# Mutating a nanobody against a bacterial alkaline-shock protein

The target was a bacterial alkaline-shock protein, possibly one domain of it: MVAHSRPPGKTTVAPEVLVTIARLTTLGIPGVNRLATYPGEVNRLFDRGASEGVKINVEDDKVYIDIYVILNRDVNVREVARNIQAQVARAITEMVGMEVGRVNVHIEDIQY

The starting binder was a nanobody (VHH): EVQLVESGGGLVQAGGSLRLSCVASGINIKGKLMAWYRQPPGNERDWVATIGRTETAYADSVKGRFTVSRDNAKNTLYLQMNSLEPEDTATYYCWDFAGDIWGQGTLVTVSS

Modelled complex:
């Protein structure tokens, strides 16, 4: 088959890919011990994401991300949270090509 | 100096398989967020796959056909490409997310 030039267009991405990239990026940030399970299925939009410590909501072509983490002891909590926010937004933008509306980081515990 | 060197590209018939390698020096890739991108002739660079500490993510166009992995002892990232299609023809690049370091690329040509 002779391929015609590809039309310009936005990337279509399955929600589990967004969850996985957010998880991978967060776990690579210094000071992060592990992801935590966030509260209740009543707020779950993606079953897999909920069990993996990441909640994703896509509205108006923007990605809204909530990340639930447990941090290592003796870290600057605010600095680690800011780094998670920045790097997750960068990863979604660069790998998936979607606009990030918000990244919220929830510190559930400090690992001792 | 950090360097990423891709290899393993070549000419392959549609339906065939190929394994790309990315040898890293100057960094230890264990647990790092690393990715493969590709640039088809005359087109923009597209994300292909990402590997993190415990999980991987794939672009929809390659899911089920491509597998990213790493060998920590050899400090080498791999991309196993199966069921290749002419649309997979591209220069493939290895990428270190944290350092924003790219390799020089290795050309893959898939003939019909």
């Amino acid at each position: 088959m002779v391929a015609h030039s590809r039309p310009p267009g936005k990337t279509t991405v399955a929600p589990e890919v967004l969850v996985t990239i957010a998880r991978l990026t967060t776990l690579g940030i210094p000071g992060v011990n592990r992801l935590a399970t966030y509260p209740g299925e009543v707020n779950r939009l993606f079953d897999r994401g909920a069990s993996e410590g990441v909640k994703i909501n896509v509205e108006d072509d923007k990605v809204y991300i909530d990340i639930y983490v447990i941090l290592n002891r003796d870290v600057n909590v605010r600095e680690v949270a800011r780094n998670i926010q920045a790097q997750v937004a960068r990863a979604i933008t660069e790998m998936v090509g979607m606009e990030v509306g918000r990244v919220n980081v929830h510190i559930e515990d400090i690992q001792y | 100096e950090v360097q990423l060197v891709e290899s393993g590209g070549g000419l392959v018939q549609a339906g065939g398989s190929l394994r790309l390698s990315c040898v890293a020096s100057g960094i230890n890739i264990k647990g790092k967020l690393m990715a493969w991108y590709r640039q088809p002739p005359g087109n923009e660079r597209d994300w292909v796959a990402t590997i993190g500490r415990t999980e991987t993510a794939y672009a929809d166009s390659v899911k089920g056909r491509f597998t990213v992995s790493r060998d920590n002892a050899k400090n080498t990232l791999y991309l196993q490409m199966n069921s290749l299609e002419p649309e997979d023809t591209a220069t493939y690049y290895c990428w270190d997310f944290a350092g924003d370091i790219w390799g020089q690329g290795t050309l893959v040509t898939v003939s019909s």

The site was a largely helical surface where the target's hydrophobic V17, I21, L24, L27, A91 and M95 lay among polar and charged residues such as T20, R23, T25, R90 and E94. The nanobody met it with all three CDR loops and with its framework residues Y37 and W47. Numbering is sequential along each chain, rather than following an antibody scheme.

All structures and binding outcomes here were computed, and none was measured. Each round mutated the best design so far, the incumbent, and was judged against it.

1. F97R, in CDR3, was predicted to impair binding severely. F97 had rested against the target's T25, Q87, R90, A91 and M95, with a hydrogen bond from its backbone to R90. The variant could not be placed reliably, perhaps because arginine removed the aromatic ring and brought a positive charge close to R90.

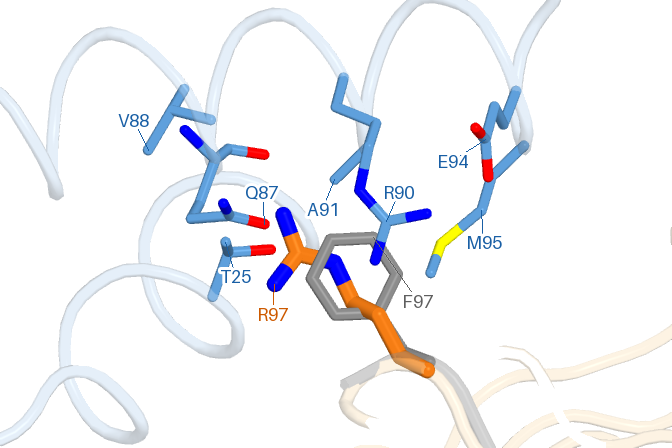
F97R overlaid on the earlier pose near target T25, Q87, R90, A91 and M95, with the old side chain gray, the new one orange and target residues blue. Here and below, any dashes link polar atoms that lie close in one sampled model; the description keeps to bonds found in a majority of the models.

2. G52D, in CDR2, was predicted to be highly damaging. The glycine had only grazed the target's L24, and no dependable complex emerged with aspartate. A carboxylate may have been both cramped and poorly solvated beside that leucine.

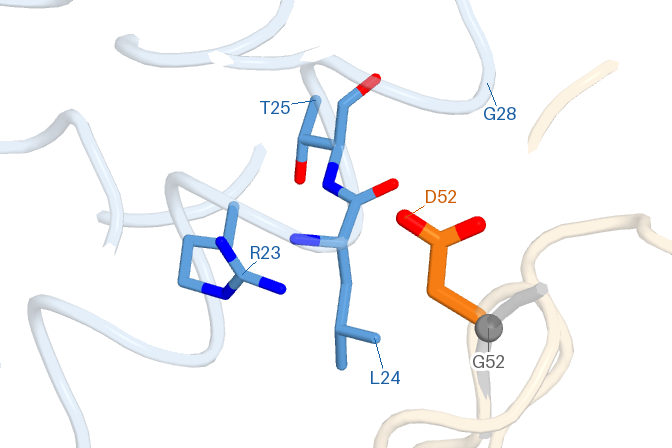
G52D overlaid on the earlier pose, with target R23, L24, T25 and G28.

3. With R53P in CDR2, predicted binding fell sharply. R53 had leaned on the target's L27 and hydrogen-bonded to the backbone of its N33. The variant's placement was uncertain; proline cannot donate a hydrogen bond and may also have distorted the loop.

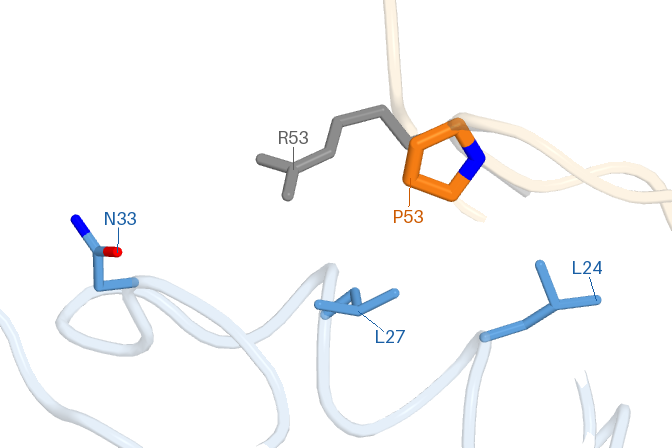
R53P beside target L24, L27 and N33.

4. T50D in CDR2 and A98K in CDR3 were together predicted to impair binding greatly. T50 had touched the target's M95, whereas A98 had no stable partner. Charge beside methionine was a plausible cost, but the variant gave no trustworthy pose and neither mutation was tested alone.

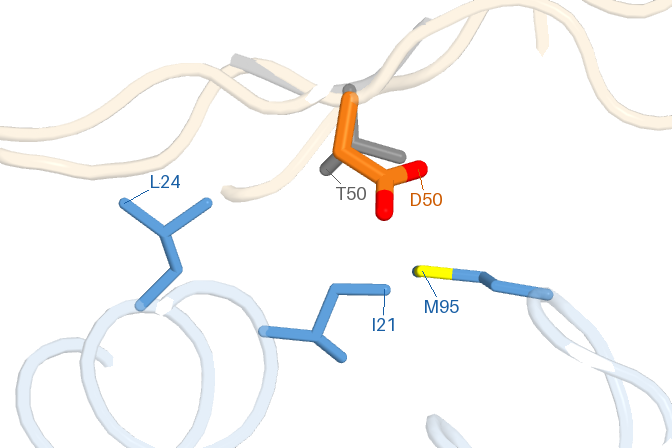
T50D overlaid on the earlier pose, with target I21, L24 and M95.

5. The CDR2 pair T50F and R53Q was predicted to be damaging, though less drastically. The original residues had engaged the target's M95, L27 and N33, and the new contacts could not be established. Crowding by phenylalanine, the shorter reach of glutamine, or both could have been responsible.

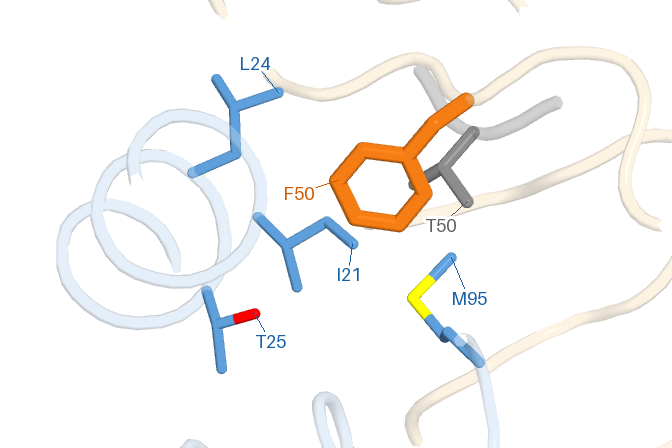
T50F among target I21, L24, T25 and M95.

6. A57V, in CDR2, was predicted to improve binding and became the incumbent. Alanine had reached only the target's T20, while valine also met V17. Its extra methyl groups probably filled space against the helix, outweighing the loss of the hydrogen bond between binder R53 and target N33.

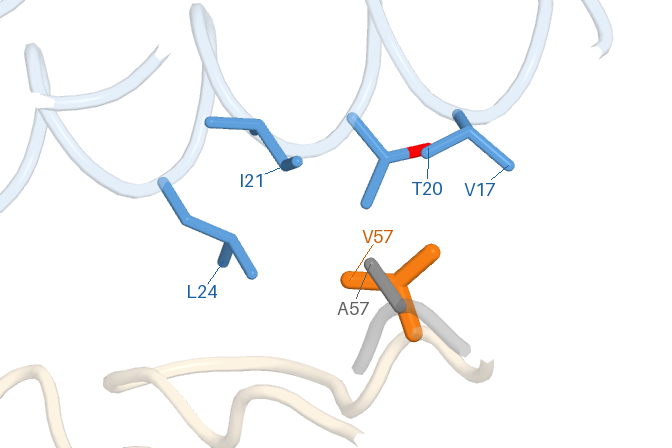
A57V with target V17, T20, I21 and L24.

7. V57H was predicted to be strongly damaging. Valine's contacts with the target's V17 and T20 gave way to an unresolved interface. The larger, more polar imidazole ring presumably fitted poorly where a compact aliphatic group had sat.

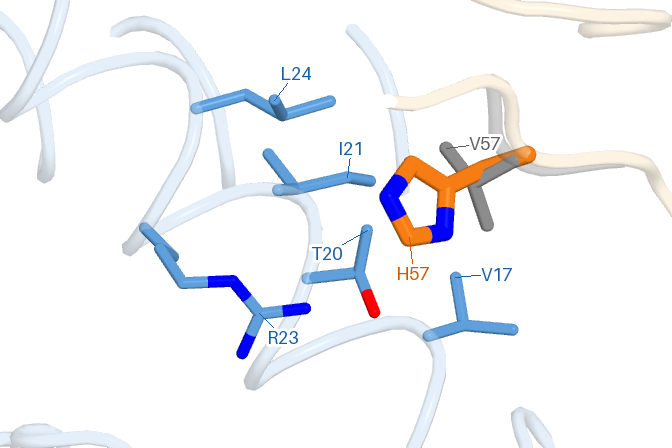
V57H overlaid on the earlier pose near target V17, T20 and I21.

8. In CDR1, L33P caused a large drop in predicted binding. Leucine had nestled against the target's L24, T25 and M95, and the proline variant found no convincing orientation. Proline probably gave up that hydrophobic reach while constraining the backbone.

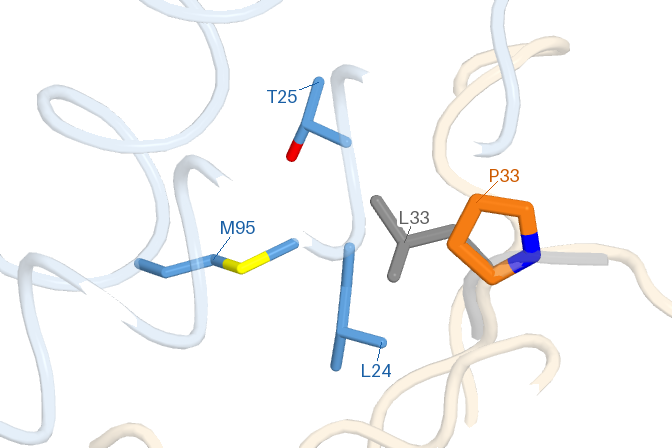
L33P overlaid on the earlier pose, with target L24, T25 and M95.

9. L33F was predicted to impair binding severely. No reliable arrangement replaced leucine's contacts with the target's L24, T25 and M95. Since phenylalanine is also hydrophobic, its size and rigid shape were the likelier problem.

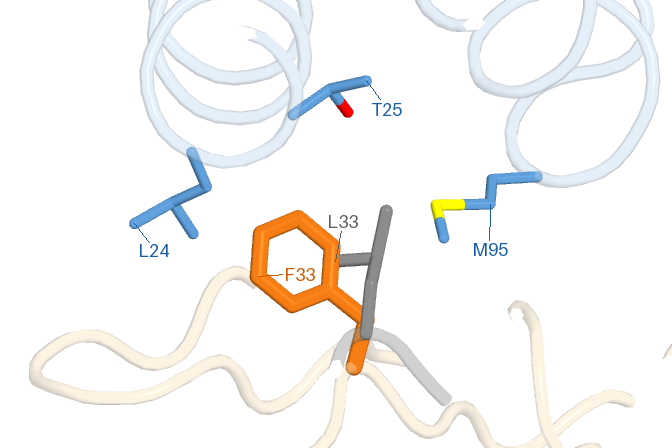
L33F beside target L24, T25 and M95.

10. F97H was predicted to be very damaging. Phenylalanine had spanned from the target's T25 to the helix bearing A91 and M95, but the histidine variant could not be positioned with confidence. A smaller, polar ring apparently could not stand in for the phenyl group.

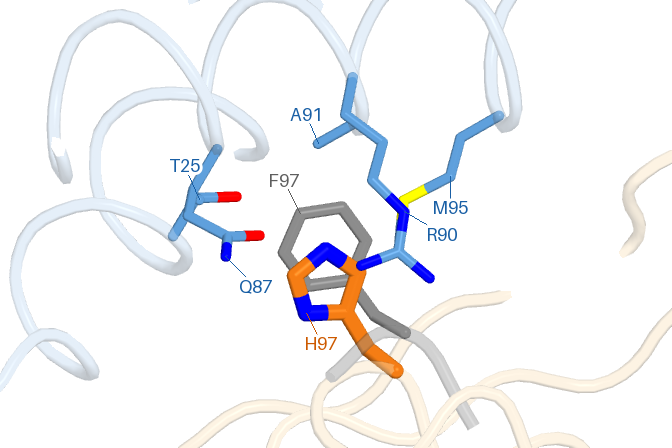
F97H among target T25, Q87, R90, A91 and M95.

11. G52N greatly weakened predicted binding. Glycine's light touch on the target's L24 was replaced by an uncertain pose. Because neutral asparagine fared as poorly as aspartate, limited room or a need for glycine's backbone flexibility seemed a better explanation than charge alone.

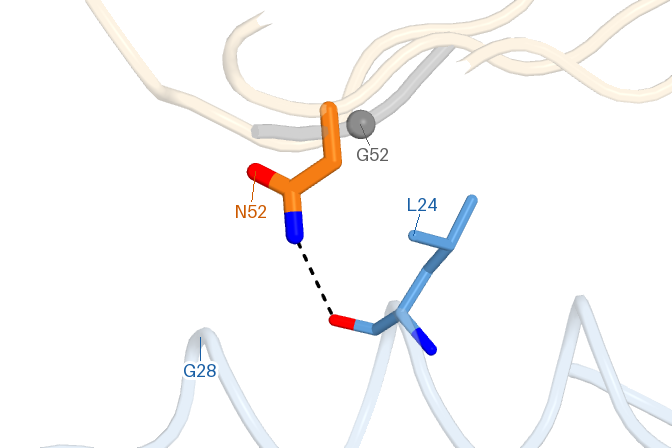
G52N near target L24 and G28.

12. L33I was predicted to be advantageous and joined A57V in the incumbent. Isoleucine kept the target's L24 and T25 but released M95. Elsewhere, binder T50, E55 and V57 gained packing against target L24, R23 and I21, respectively, while binder E55 left L24 and binder W95 left M95. Branching nearer the backbone may have let the whole interface settle differently.

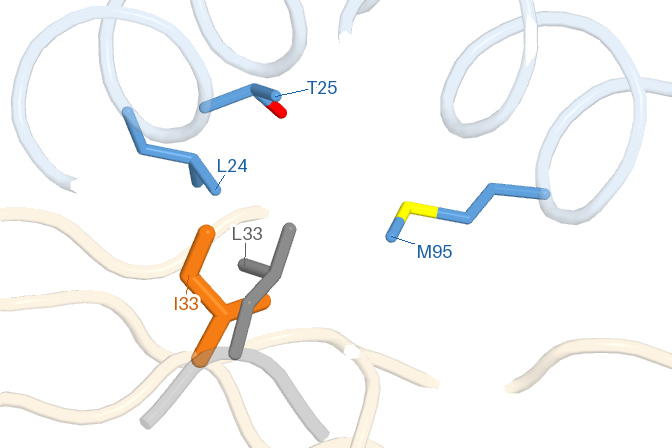
L33I with target L24, T25 and M95.

13. F97W was predicted to impair binding greatly. Yet tryptophan retained the packing against the target's T25, Q87, R90, A91 and M95 and the backbone hydrogen bond to R90, and binder W47 even gained contact with target V96. The contacts did not explain this result.

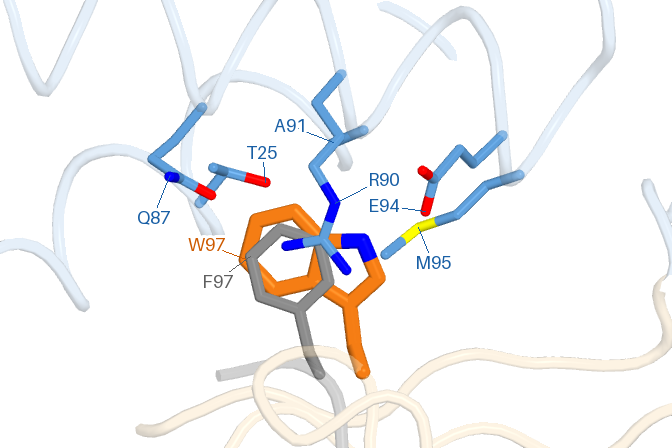
F97W among target T25, Q87, R90, A91, E94 and M95.

14. R53M with A98E was predicted to be tolerated, with no clear gain, so the incumbent stayed. R53 by then only brushed the target's L27, as did methionine, and the previously unengaged position 98 made marginal contact with target R90. Both positions appeared peripheral, although opposing effects could have cancelled.

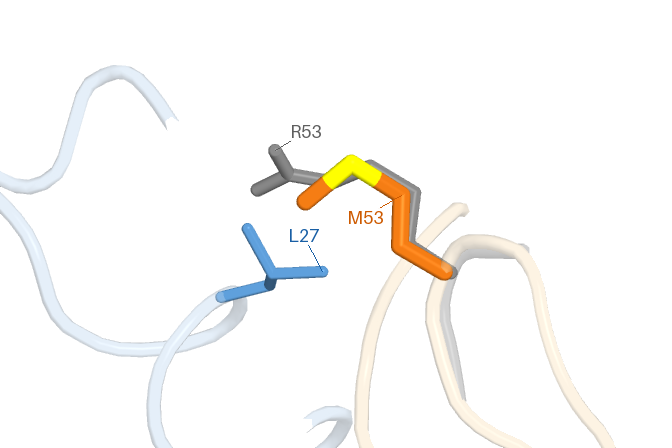
R53M beside target L27.

15. Combining F97W with A98S was predicted to be highly damaging. F97's seat around the target's R90, A91 and M95 gave way to an ill-defined complex, while A98 had no steady contact to lose. Tryptophan alone had been damaging in round 13, and serine evidently did not rescue it.

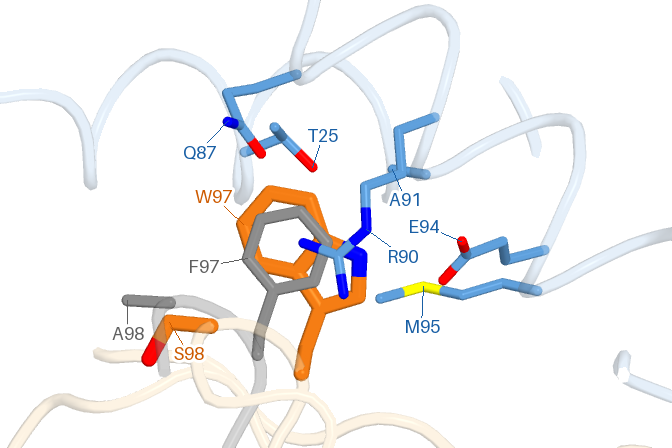
F97W and A98S near target T25, R90, A91 and M95.

16. I33W and R53F together sharply impaired predicted binding. I33 had lain against the target's L24 and T25, R53 had skimmed its L27, and the variant had no credible placement. Excess bulk at position 33 would agree with round 9, but a contribution from R53F could not be excluded.

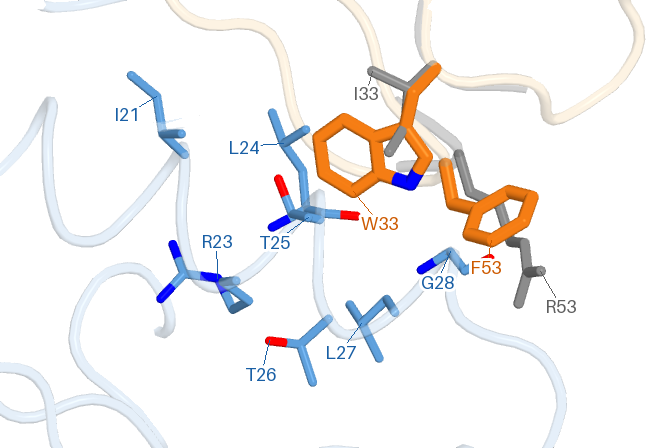
I33W and R53F overlaid on the earlier pose near target L24, T25 and L27.

17. F97E was predicted to be severely damaging. Phenylalanine's broad contact with the target, including A91 and M95, was replaced by no dependable pose. Glutamate might in principle have paired with target R90, but the similar outcome with arginine suggested that neither charge could replace nonpolar packing.

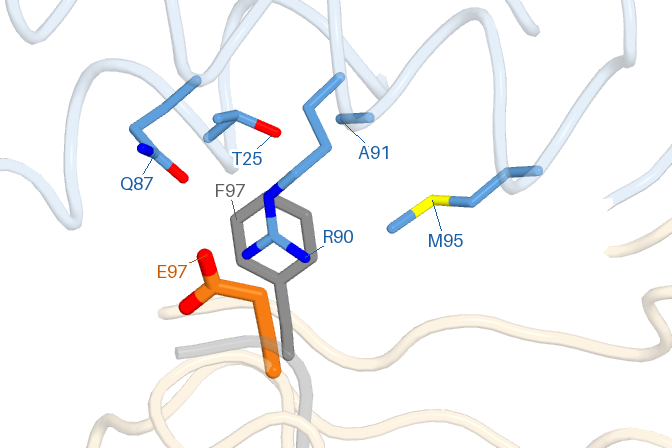
F97E overlaid on the earlier pose, with target T25, Q87, R90, A91 and M95.

18. For I33W with the CDR2 mutation E55Q, the prediction was a large loss of binding. I33 had contacted the target's L24 and T25, while E55 had touched its T20 and formed a salt bridge with R23. The new interface was unresolved. Tryptophan may have crowded the helix, and glutamine cannot form a salt bridge, but neither effect was isolated.

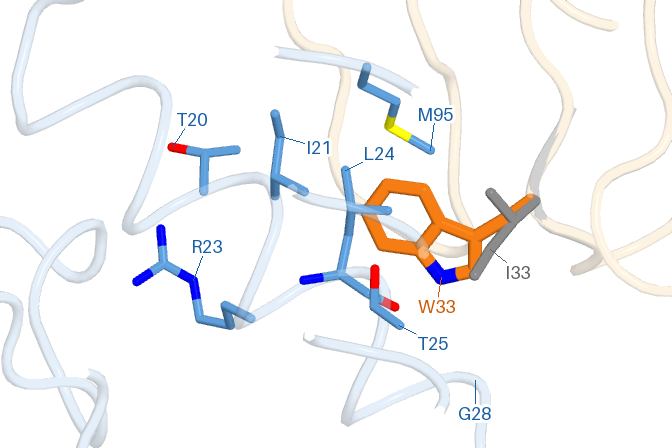
I33W overlaid on the earlier pose near target L24, T25 and M95.

19. I33V with the CDR2 mutation T54S was predicted to improve binding, and both entered the incumbent. Valine kept the target's L24 but gave up T25, and serine lost threonine's faint contact with target L27. Smaller side chains may have eased the fit, but the contacts offered no clear reason, and neither mutation could be credited alone.

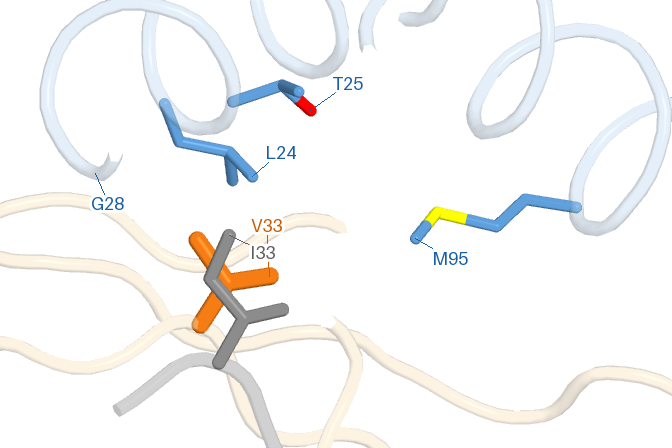
I33V with target L24, T25, G28 and M95.

The best design overall carried L33V, T54S and A57V, and was predicted to bind far better than the start: EVQLVESGGGLVQAGGSLRLSCVASGINIKGKVMAWYRQPPGNERDWVATIGRSETVYADSVKGRFTVSRDNAKNTLYLQMNSLEPEDTATYYCWDFAGDIWGQGTLVTVSS

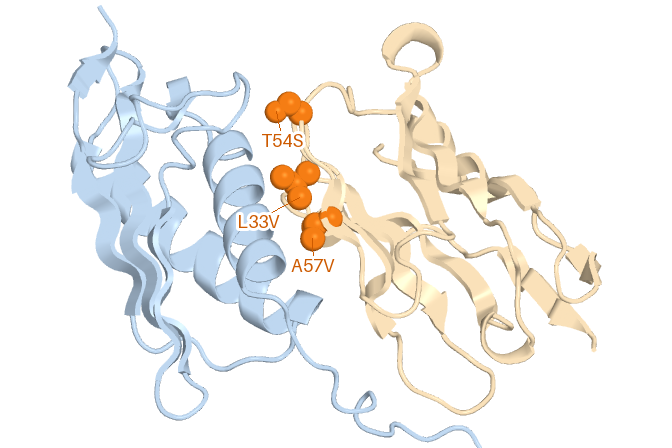
The final complex, with the target pale blue, the binder pale orange and the side chains that differ from the start as orange spheres.

For this target, the predictions favored phenylalanine at binder position 97, lying against target T25, Q87, R90, A91 and M95. They also favored compact aliphatic side chains at positions 33 and 57, with the final valines meeting target L24 and target V17 and T20, respectively. Glycine was preferred at 52, and serine at 54 was supported only in combination with V33.

Other binder residues completed the modelled interface. W47 covered target V17, I21 and M95, T50 met target L24 and M95, and E55 kept its salt bridge with target R23. Binder Y37 hydrogen-bonded to the backbone of target E94, against which binder W95 rested. None of these was mutated alone, so the case for keeping them rested mainly on their contacts. Binder R53 again engaged target L27 and N33 in the final design, though methionine had been tolerated there alongside A98E.

The predictions argued against charged residues or the other rings tried at 97, aromatic bulk at 33, histidine at 57, aspartate or asparagine at 52, and proline at 33 or 53. Overall, they favored small adjustments of shape around a retained F97.